Target, a Paenibacillus antitoxin Xre/MbcA/ParS-like toxin-binding domain-containing protein (possibly one domain of it): MELDVFLKAYKEENWKDYLEFCRGANVDYKTQLGEITLPEDIAVVLCYRFGENEATKWLHKQVPALGNIQPKELLSNERGQNILRAVLMRLPD

Starting antibody Fv: VH: QVQLVESGGGVVQPGRSLRLSCAASGFTFSFKVMHWVRQAPGKGLEWVAIIRFRRGRKYYADSVKGRFTISRDNSKNTLHLQMNSLRAEDTAIYYCARDTFIPLEYDYYYVIDVWGQGTTVTVSS VL: QSVLTQPPSVSEAPRQRVTISCSGSSSNIRGYYINWYQQFPGKAPKLLIYYNDKRPSGVSDRFSGSKSGTSASLAISGLQSEDEAYYYCAARKRFRFEVVFGGGTKLTVL

The two are predicted to dock like this:
Amino acid sequence: MELDVFLKAYKEENWKDYLEFCRGANVDYKTQLGEITLPEDIAVVLCYRFGENEATKWLHKQVPALGNIQPKELLSNERGQNILRAVLMRLPD
Amino acid sequence: QVQLVESGGGVVQPGRSLRLSCAASGFTFSFKVMHWVRQAPGKGLEWVAIIRFRRGRKYYADSVKGRFTISRDNSKNTLHLQMNSLRAEDTAIYYCARDTFIPLEYDYYYVIDVWGQGTTVTVSS
Amino acid sequence: QSVLTQPPSVSEAPRQRVTISCSGSSSNIRGYYINWYQQFPGKAPKLLIYYNDKRPSGVSDRFSGSKSGTSASLAISGLQSEDEAYYYCAARKRFRFEVVFGGGTKLTVL
Repeated sequence: MELDVFLKAYKEENWKDYLEFCRGANVDYKTQLGEITLPEDIAVVLCYRFGENEATKWLHKQVPALGNIQPKELLSNERGQNILRAVLMRLPD
Repeated sequence: QVQLVESGGGVVQPGRSLRLSCAASGFTFSFKVMHWVRQAPGKGLEWVAIIRFRRGRKYYADSVKGRFTISRDNSKNTLHLQMNSLRAEDTAIYYCARDTFIPLEYDYYYVIDVWGQGTTVTVSS
Repeated sequence: QSVLTQPPSVSEAPRQRVTISCSGSSSNIRGYYINWYQQFPGKAPKLLIYYNDKRPSGVSDRFSGSKSGTSASLAISGLQSEDEAYYYCAARKRFRFEVVFGGGTKLTVL
């Protein structure tokens, strides 16, 4: 379904460019949000987009664009992490 | 019908302030990124500022940083531009503009798709 | 600093075809999306072409856009007197807030 579309859309050069943009905003971030441990690059972008509190909430929501799974479920392996990276680049604002 | 209507322009002396407003209708204002873009007499278009909607992040052209503040009031469907320390080079028609997110299968982009008719600011001695 | 260069003016006879170029100066527009806007005197700009070559609903297929390497073009076929206007290219990059406008091109239909 839709998850494979995100993986096909994922391009590492686009992620690196987006990450650089997000780092430029100098927004505070944490790699540990409650019980969830994030790769640093994902933590930077997630906190840029949502802030720490809303990022934690979003990671636990059943997100329709993801087939109603919780985004935290994608963190268990590199494939899932790349799907999450692609999703973060494609959400409105 | 989607509509943006600017107001608040006028003639002011250098160093003074003006506040522009933009009334939005015909769409869900709170889910749209918004811009101000200006056009000096006889000149081209110049991007001025953007305000996003999720976290309300604001970005400005270097020429106005520190002097102008973009803001929005989602309860009234209005966009604002507070212009302080006005200079002669700020003389322009100021347009309110809507930025729309367009998803594609393997890509996405933002595009300014709707403009207001503008409000004129003249800064002169 | 990156700027978008457009010819200041172009002219062509009715029913003919004209192209308006848009190029980065010393930097390229690779990685950018190009939009085109039409502006009649005294009026607000109107979106004409987006994402390099796509037309919004309601825009005539006489208008087409293209992008190649370091430049982009707007083509207008079957020119009509109603096409006399200023035309602006605008560059957007993924994940960036600023919009870079070209200087504009005045089209005259003679």

The site comprised helical residues Lys8, Ala9, Asn14, Asp17, Tyr18, Phe21, Ala25, Cys47 to Phe50, Met89 and Arg90, and loop residues Gly51 and Leu91 to Asp93. Target residues carry no prefix, H: and L: mark the binder's heavy and light chains, and numbering is sequential along each chain. All structures and binding changes were computational predictions, not observations.

Variant 1 changed H:glutamate 105 to glycine and H:tyrosine 110 to arginine. The glutamate's backbone had hydrogen-bonded to Arg90, and the tyrosine to the Asp93 backbone. Computed binding went down. Both new residues only grazed these partners, and H:Leu104 lost its bond to Arg90, perhaps because glycine loosened CDR-H3.

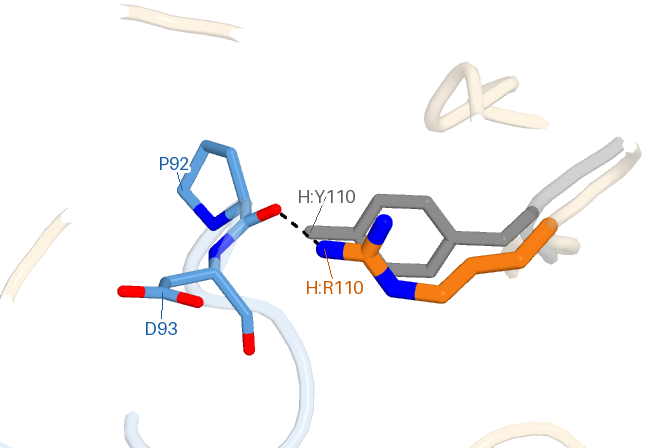
H:Tyrosine 110 to arginine beside Pro92 and Asp93, with the old side chain gray, the new one orange and target residues blue. Each close-up shows one of several predicted models, with close polar atoms joined by dashes; only those that persist from model to model count as bonds in the text.

Variant 2 changed H:aspartate 107 to tryptophan, H:tyrosine 108 to isoleucine and L:phenylalanine 95 to threonine. The aspartate had grazed Arg90, the tyrosine had lain against Met89 and Arg90, and the phenylalanine against Asn14, Tyr18 and Met89. It was a far poorer predicted binder than the start. No reliable pose emerged, possibly because two aromatic contacts were removed together.

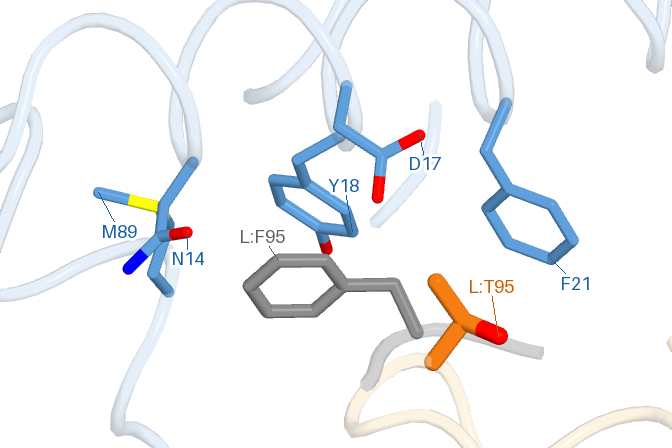
L:Phenylalanine 95 to threonine, overlaid on the earlier pose near Tyr18 and Met89.

Variant 3 changed H:arginine 52 to alanine, H:arginine 54 to lysine and H:tyrosine 106 to asparagine. These had, respectively, formed a salt bridge with Asp93, touched Phe50 and Asp93, and covered Lys8 and Ala9. It was predicted to bind much worse. Its placement was uncertain, and losing the salt bridge may have contributed.

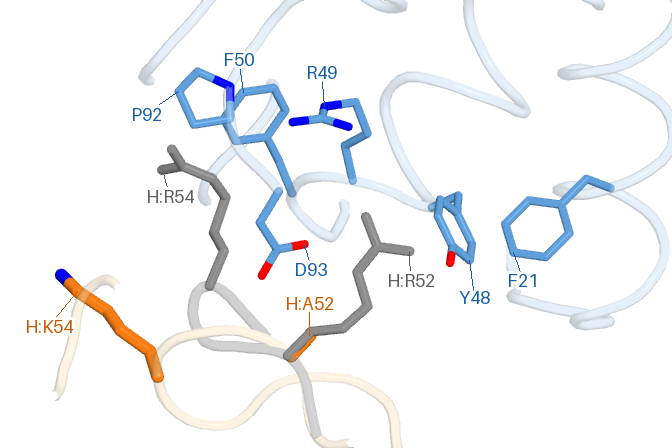
H:Arginine 52 to alanine and H:arginine 54 to lysine, overlaid on the earlier pose near Arg49 and Asp93.

Variant 4 changed H:phenylalanine 53 to asparagine, H:arginine 55 to valine and L:phenylalanine 95 to isoleucine. The heavy-chain residues had contacted Pro92 and Asp93, and Arg49 and Phe50, respectively, and the light-chain ring the Tyr18 patch. Computed binding fell sharply. The complex could not be modelled reliably, perhaps because several patches lost packing at once.

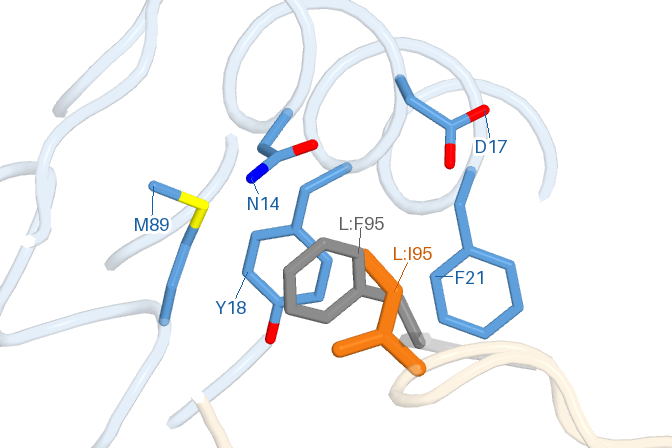
L:Phenylalanine 95 to isoleucine near Asn14, Tyr18 and Met89.

Variant 5 changed H:aspartate 107 to isoleucine, at the fringe of Arg90, and L:phenylalanine 95 to valine, against Tyr18 and Met89. The pair was expected to reduce affinity greatly and gave no dependable pose. Since the aspartate had made little contact, the missing ring was the likelier cause.

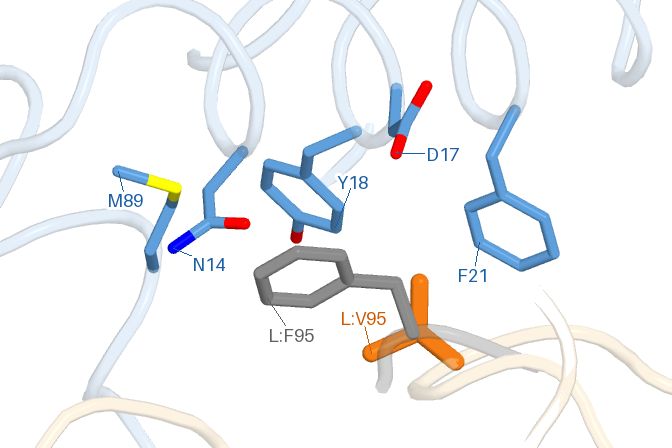
L:Phenylalanine 95 to valine near Tyr18 and Met89.

Variant 6 changed H:valine 33 to lysine, H:arginine 54 to lysine and H:arginine 55 to threonine. The valine had lacked a steady partner, while both arginines had touched Phe50. It was a poorer predicted binder. The pose was unresolved, although threonine was probably too short to reproduce the hydrogen bond from H:Arg55 to the Phe50 backbone.

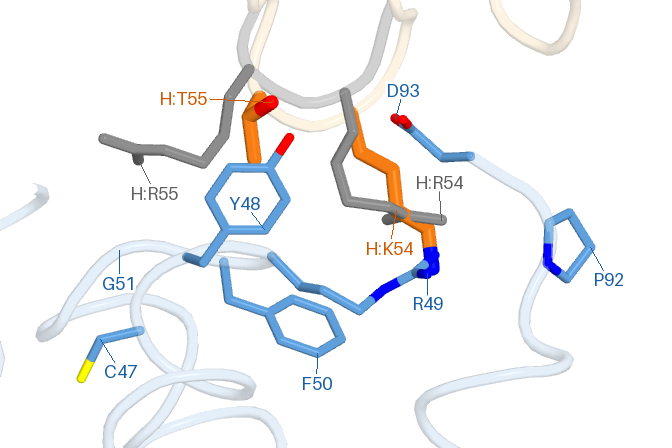
H:Arginine 54 to lysine and H:arginine 55 to threonine near Arg49 and Phe50.

Variant 7 changed H:arginine 52 to tyrosine, H:tyrosine 110 to glutamine and L:phenylalanine 95 to leucine. The first two had engaged Asp93, and the third the Tyr18 patch. Computed binding went far down, with no trustworthy pose. Tyrosine could not supply a salt bridge, and leucine may have been a poor substitute for a flat ring.

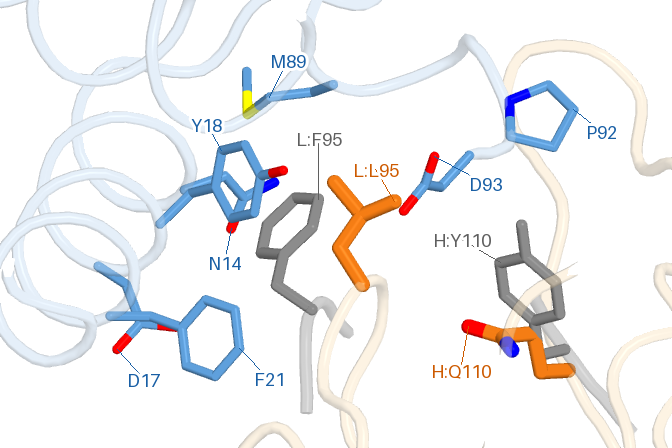
L:Phenylalanine 95 to leucine and H:tyrosine 110 to glutamine, with Tyr18, Met89 and Asp93.

Variant 8 changed H:arginine 54 to isoleucine and H:tyrosine 108 to phenylalanine. The arginine had sat close to the like-charged Arg49, and the tyrosine had hydrogen-bonded to the Met89 backbone. It was predicted to bind better and became the running best. Isoleucine kept the contacts with Phe50 and Asp93, while phenylalanine still covered Met89 and Arg90 without the hydrogen bond. Relief of charge repulsion was a plausible reason, though neither mutation was tested alone.

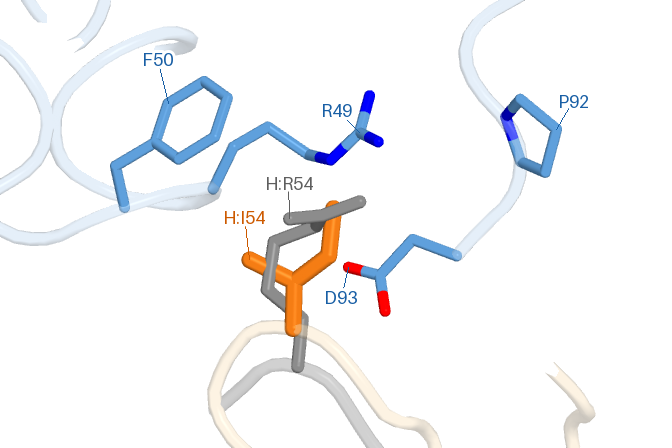
H:Arginine 54 to isoleucine near Arg49, Phe50 and Asp93.

Variant 9 changed H:proline 103 to glutamine, where proline had grazed Arg90, and L:phenylalanine 97 to histidine, where the ring had rested on Phe21. Computed binding stayed about level with variant 8. Glutamine hydrogen-bonded to Arg90 and histidine still met Phe21, but H:Arg52 lost contact with Tyr48, so gains and losses may have cancelled.

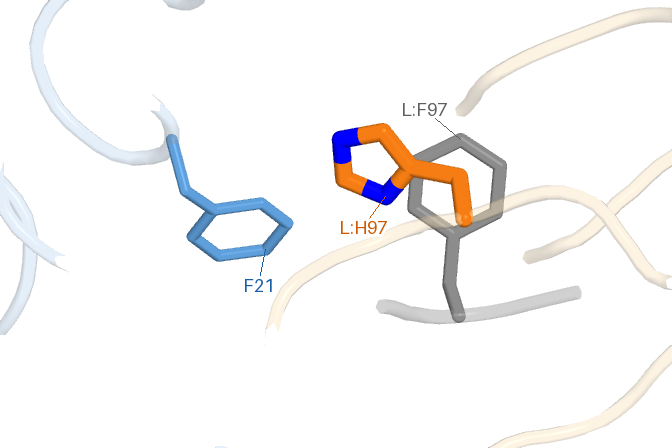
L:Phenylalanine 97 to histidine beside Phe21.

Variant 10 changed H:arginine 52 to serine, H:isoleucine 54 to leucine and H:tyrosine 110 to leucine. All three had contacted Asp93. It was a much poorer predicted binder and could not be placed with confidence, probably because Asp93 lost both charged and polar partners.

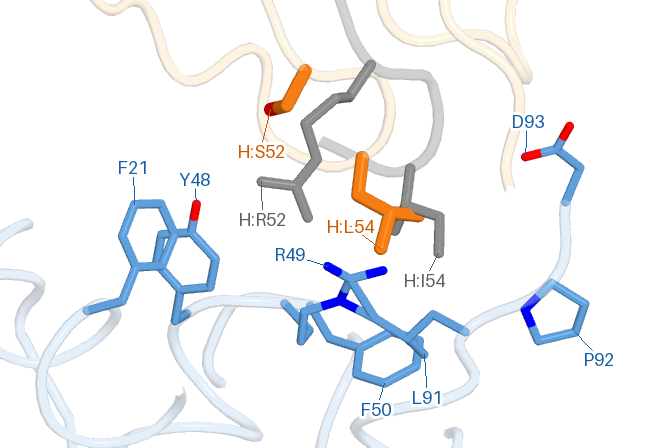
H:Arginine 52 to serine and H:isoleucine 54 to leucine near Tyr48, Phe50 and Asp93.

Variant 11 changed H:proline 103 to glutamine near Arg90, L:phenylalanine 97 to histidine on Phe21, and L:tyrosine 33 to phenylalanine, where there had been no steady contact. Expected affinity was essentially unchanged. The new contacts resembled those of variant 9, and L:Phe33 also lacked a partner, suggesting that the hydroxyl mattered little.

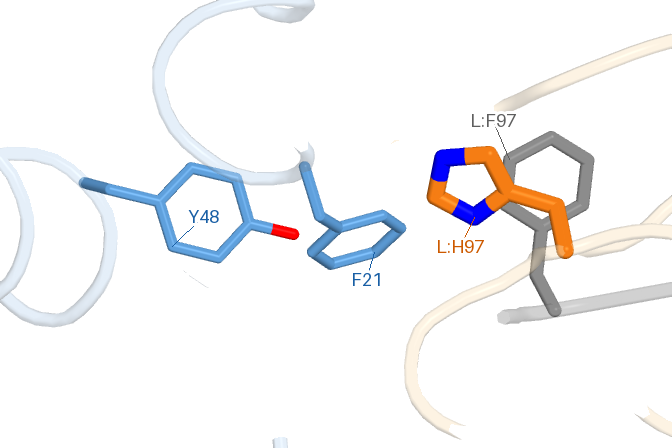
L:Phenylalanine 97 to histidine with Phe21 and Tyr48.

Variant 12 changed H:arginine 57 to asparagine, H:phenylalanine 108 to serine and L:arginine 96 to tyrosine. These had, respectively, hydrogen-bonded to the Tyr48 backbone, covered Met89 and Arg90, and formed a salt bridge with Asp17 while touching Phe21. The set was expected to reduce affinity substantially. Tyrosine kept the Phe21 contact, but asparagine and serine scarcely reached the target, which probably weakened both of their patches.

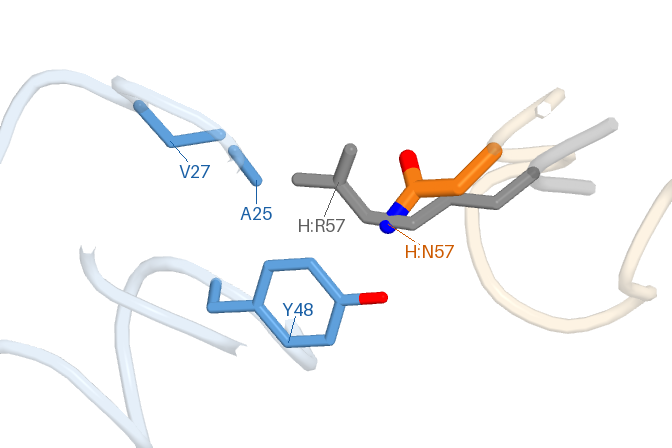
H:Arginine 57 to asparagine near Ala25, Val27 and Tyr48.

Variant 13 changed H:proline 103 to glutamine, L:arginine 96 to alanine and L:phenylalanine 97 to histidine. The old residues had, in turn, grazed Arg90, paired with Asp17 and rested on Phe21. It was a better predicted binder than variant 8 and became the running best. Glutamine bonded to Arg90, histidine stayed on Phe21, and alanine only brushed Phe21. Alanine was the sole difference from variant 9, so it accounted for the gain in this background, despite removing a salt bridge. The contacts did not explain why.

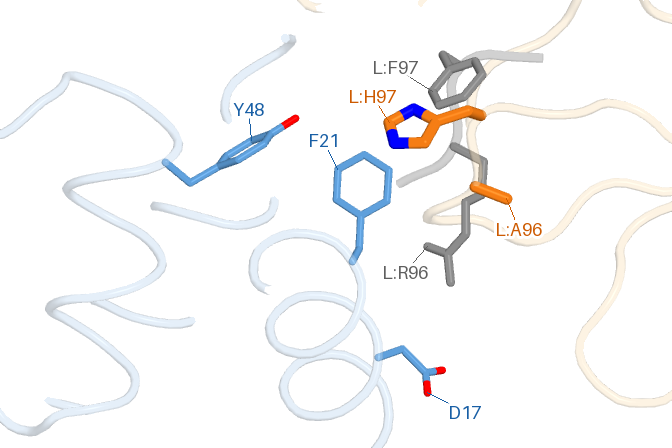
L:Arginine 96 to alanine and L:phenylalanine 97 to histidine near Asp17 and Phe21.

Variant 14 changed H:valine 33 to serine, H:phenylalanine 108 to valine and H:tyrosine 110 to arginine. The valine had grazed Asp93, the phenylalanine had covered Met89 and Arg90, and the tyrosine had bonded to the Asp93 backbone. Computed binding went up, making this the running best. H:Ser33 hydrogen-bonded to the Asp93 backbone, H:Arg110 formed a salt bridge with Asp93, and H:Val108 still touched Arg90. Fuller pairing of Asp93 probably helped. The same arginine had made no bridge in variant 1, so its role appeared to depend on its neighbors.

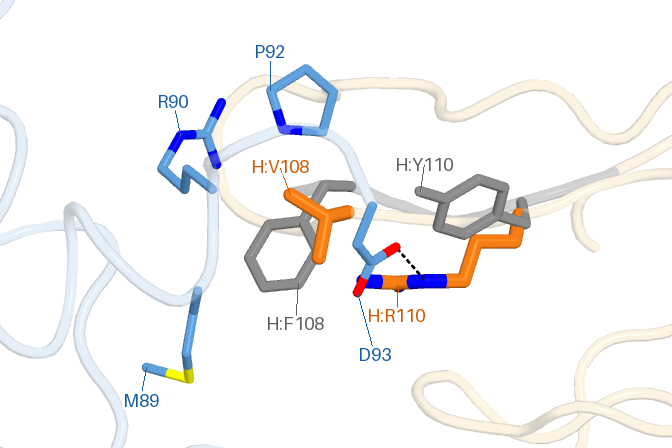
H:Phenylalanine 108 to valine and H:tyrosine 110 to arginine near Met89, Arg90 and Asp93.

Variant 15 changed H:valine 108 to tyrosine, L:alanine 96 to glycine and L:histidine 97 to phenylalanine. The valine had touched Arg90, and the other two had bordered Phe21. It was predicted to bind far worse than variant 14. Tyrosine regained Met89, but CDR-H2 lost contacts with Ala25, Arg49 and the Asp93 backbone. Both rings had been present at the start, so the cause may have been glycine's flexibility or a poor fit with the newer residues.

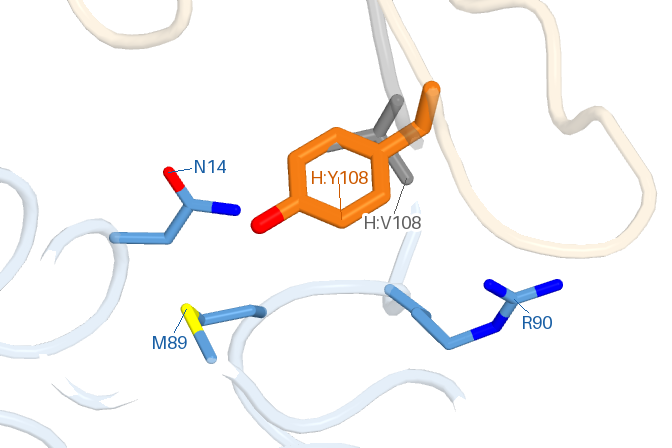
H:Valine 108 to tyrosine near Asn14, Met89 and Arg90.

Variant 16 changed H:phenylalanine 101 to glutamate, H:glutamine 103 to phenylalanine and L:phenylalanine 95 to serine. These had, respectively, covered Arg90 to Pro92, bonded to the Arg90 backbone and filled the Tyr18 patch. Computed binding dropped steeply. No reliable pose was found, plausibly because polar residues replaced two packing rings.

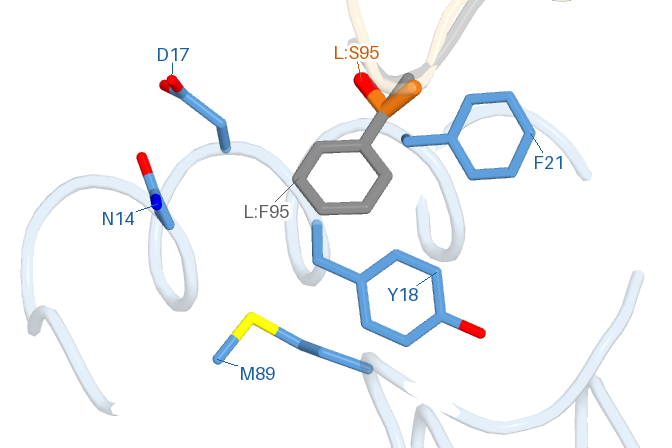
L:Phenylalanine 95 to serine, overlaid on the earlier pose near Tyr18, Phe21 and Met89.

Variant 17 changed H:arginine 110 to asparagine, L:phenylalanine 95 to glutamate and L:histidine 97 to leucine. The arginine had paired with Asp93, and both light-chain residues had touched Phe21. It was a far poorer predicted binder, with an uncertain pose. Asparagine could not keep the salt bridge, and glutamate may have been repelled by Asp17.

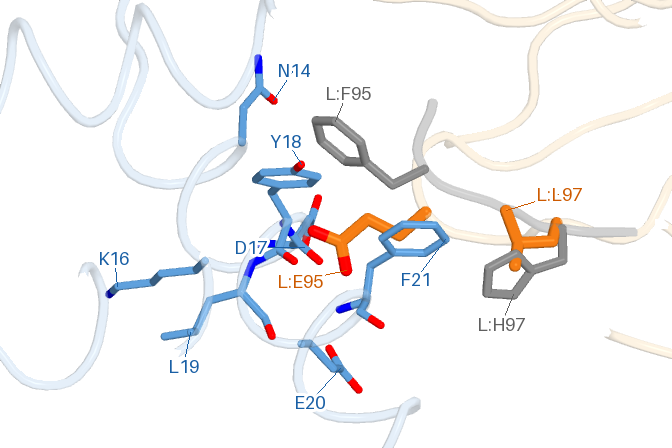
L:Phenylalanine 95 to glutamate and L:histidine 97 to leucine, overlaid on the earlier pose near Asp17 and Phe21.

Variant 18 changed H:serine 33 to arginine, H:isoleucine 54 to tryptophan and L:alanine 96 to glycine. The first two had contacted Asp93, and the alanine had brushed Phe21. The combination was expected to reduce affinity markedly. H:Arg33 formed a salt bridge with Asp93 while H:Arg110 lost its own, and tryptophan lay on Arg49 and Phe50. The arginines may have competed, although the glycine shared with variant 15 was also suspect.

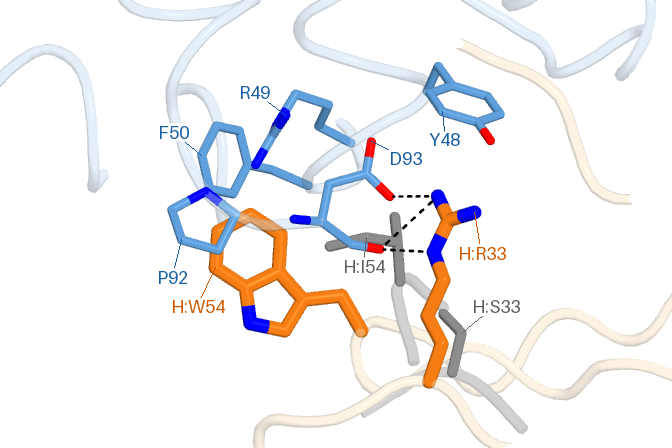
H:Serine 33 to arginine and H:isoleucine 54 to tryptophan near Arg49, Phe50 and Asp93.

Variant 14, which carried forward the mutations of variants 8 and 13, was the best overall. It had a confidently modelled interface and was predicted to bind far better than the start.

Final design: VH: QVQLVESGGGVVQPGRSLRLSCAASGFTFSFKSMHWVRQAPGKGLEWVAIIRFIRGRKYYADSVKGRFTISRDNSKNTLHLQMNSLRAEDTAIYYCARDTFIQLEYDVYRVIDVWGQGTTVTVSS VL: QSVLTQPPSVSEAPRQRVTISCSGSSSNIRGYYINWYQQFPGKAPKLLIYYNDKRPSGVSDRFSGSKSGTSASLAISGLQSEDEAYYYCAARKRFAHEVVFGGGTKLTVL

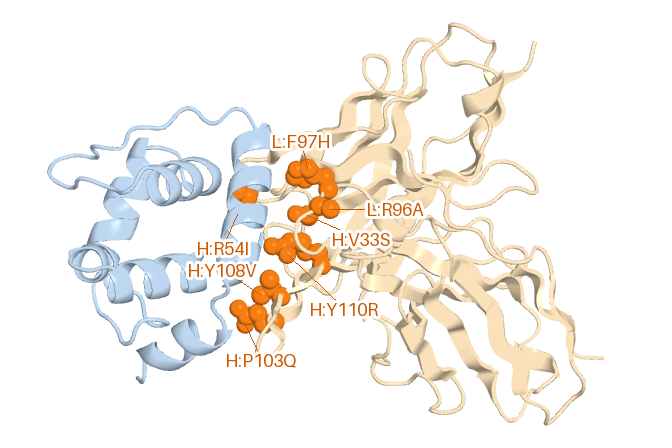
The final complex, with the target pale blue, the binder pale orange and side chains that differ from the start as orange spheres.

The predictions favored surrounding Asp93 with positive charge from H:Arg52 and H:Arg110 and a small hydrogen-bond donor at H:Ser33. They favored aromatic packing by L:Phe95 on Tyr18, Phe21 and Met89, and by H:Phe53 and H:Phe101 around Pro92. Near Tyr48 to Phe50, the preferred arrangement was an uncharged H:Ile54 with long arginines at H:55 and H:57 reaching the target backbone. Arg90 was met by H:Gln103 and H:Val108, and alanine was preferred to arginine at L:96.

Every variant that replaced L:Phe95 or H:Arg52, shortened H:Arg55 or H:Arg57, or put glycine in a CDR3 loop was predicted to bind worse. These changes always came with others, so they stood as patterns to avoid rather than isolated effects.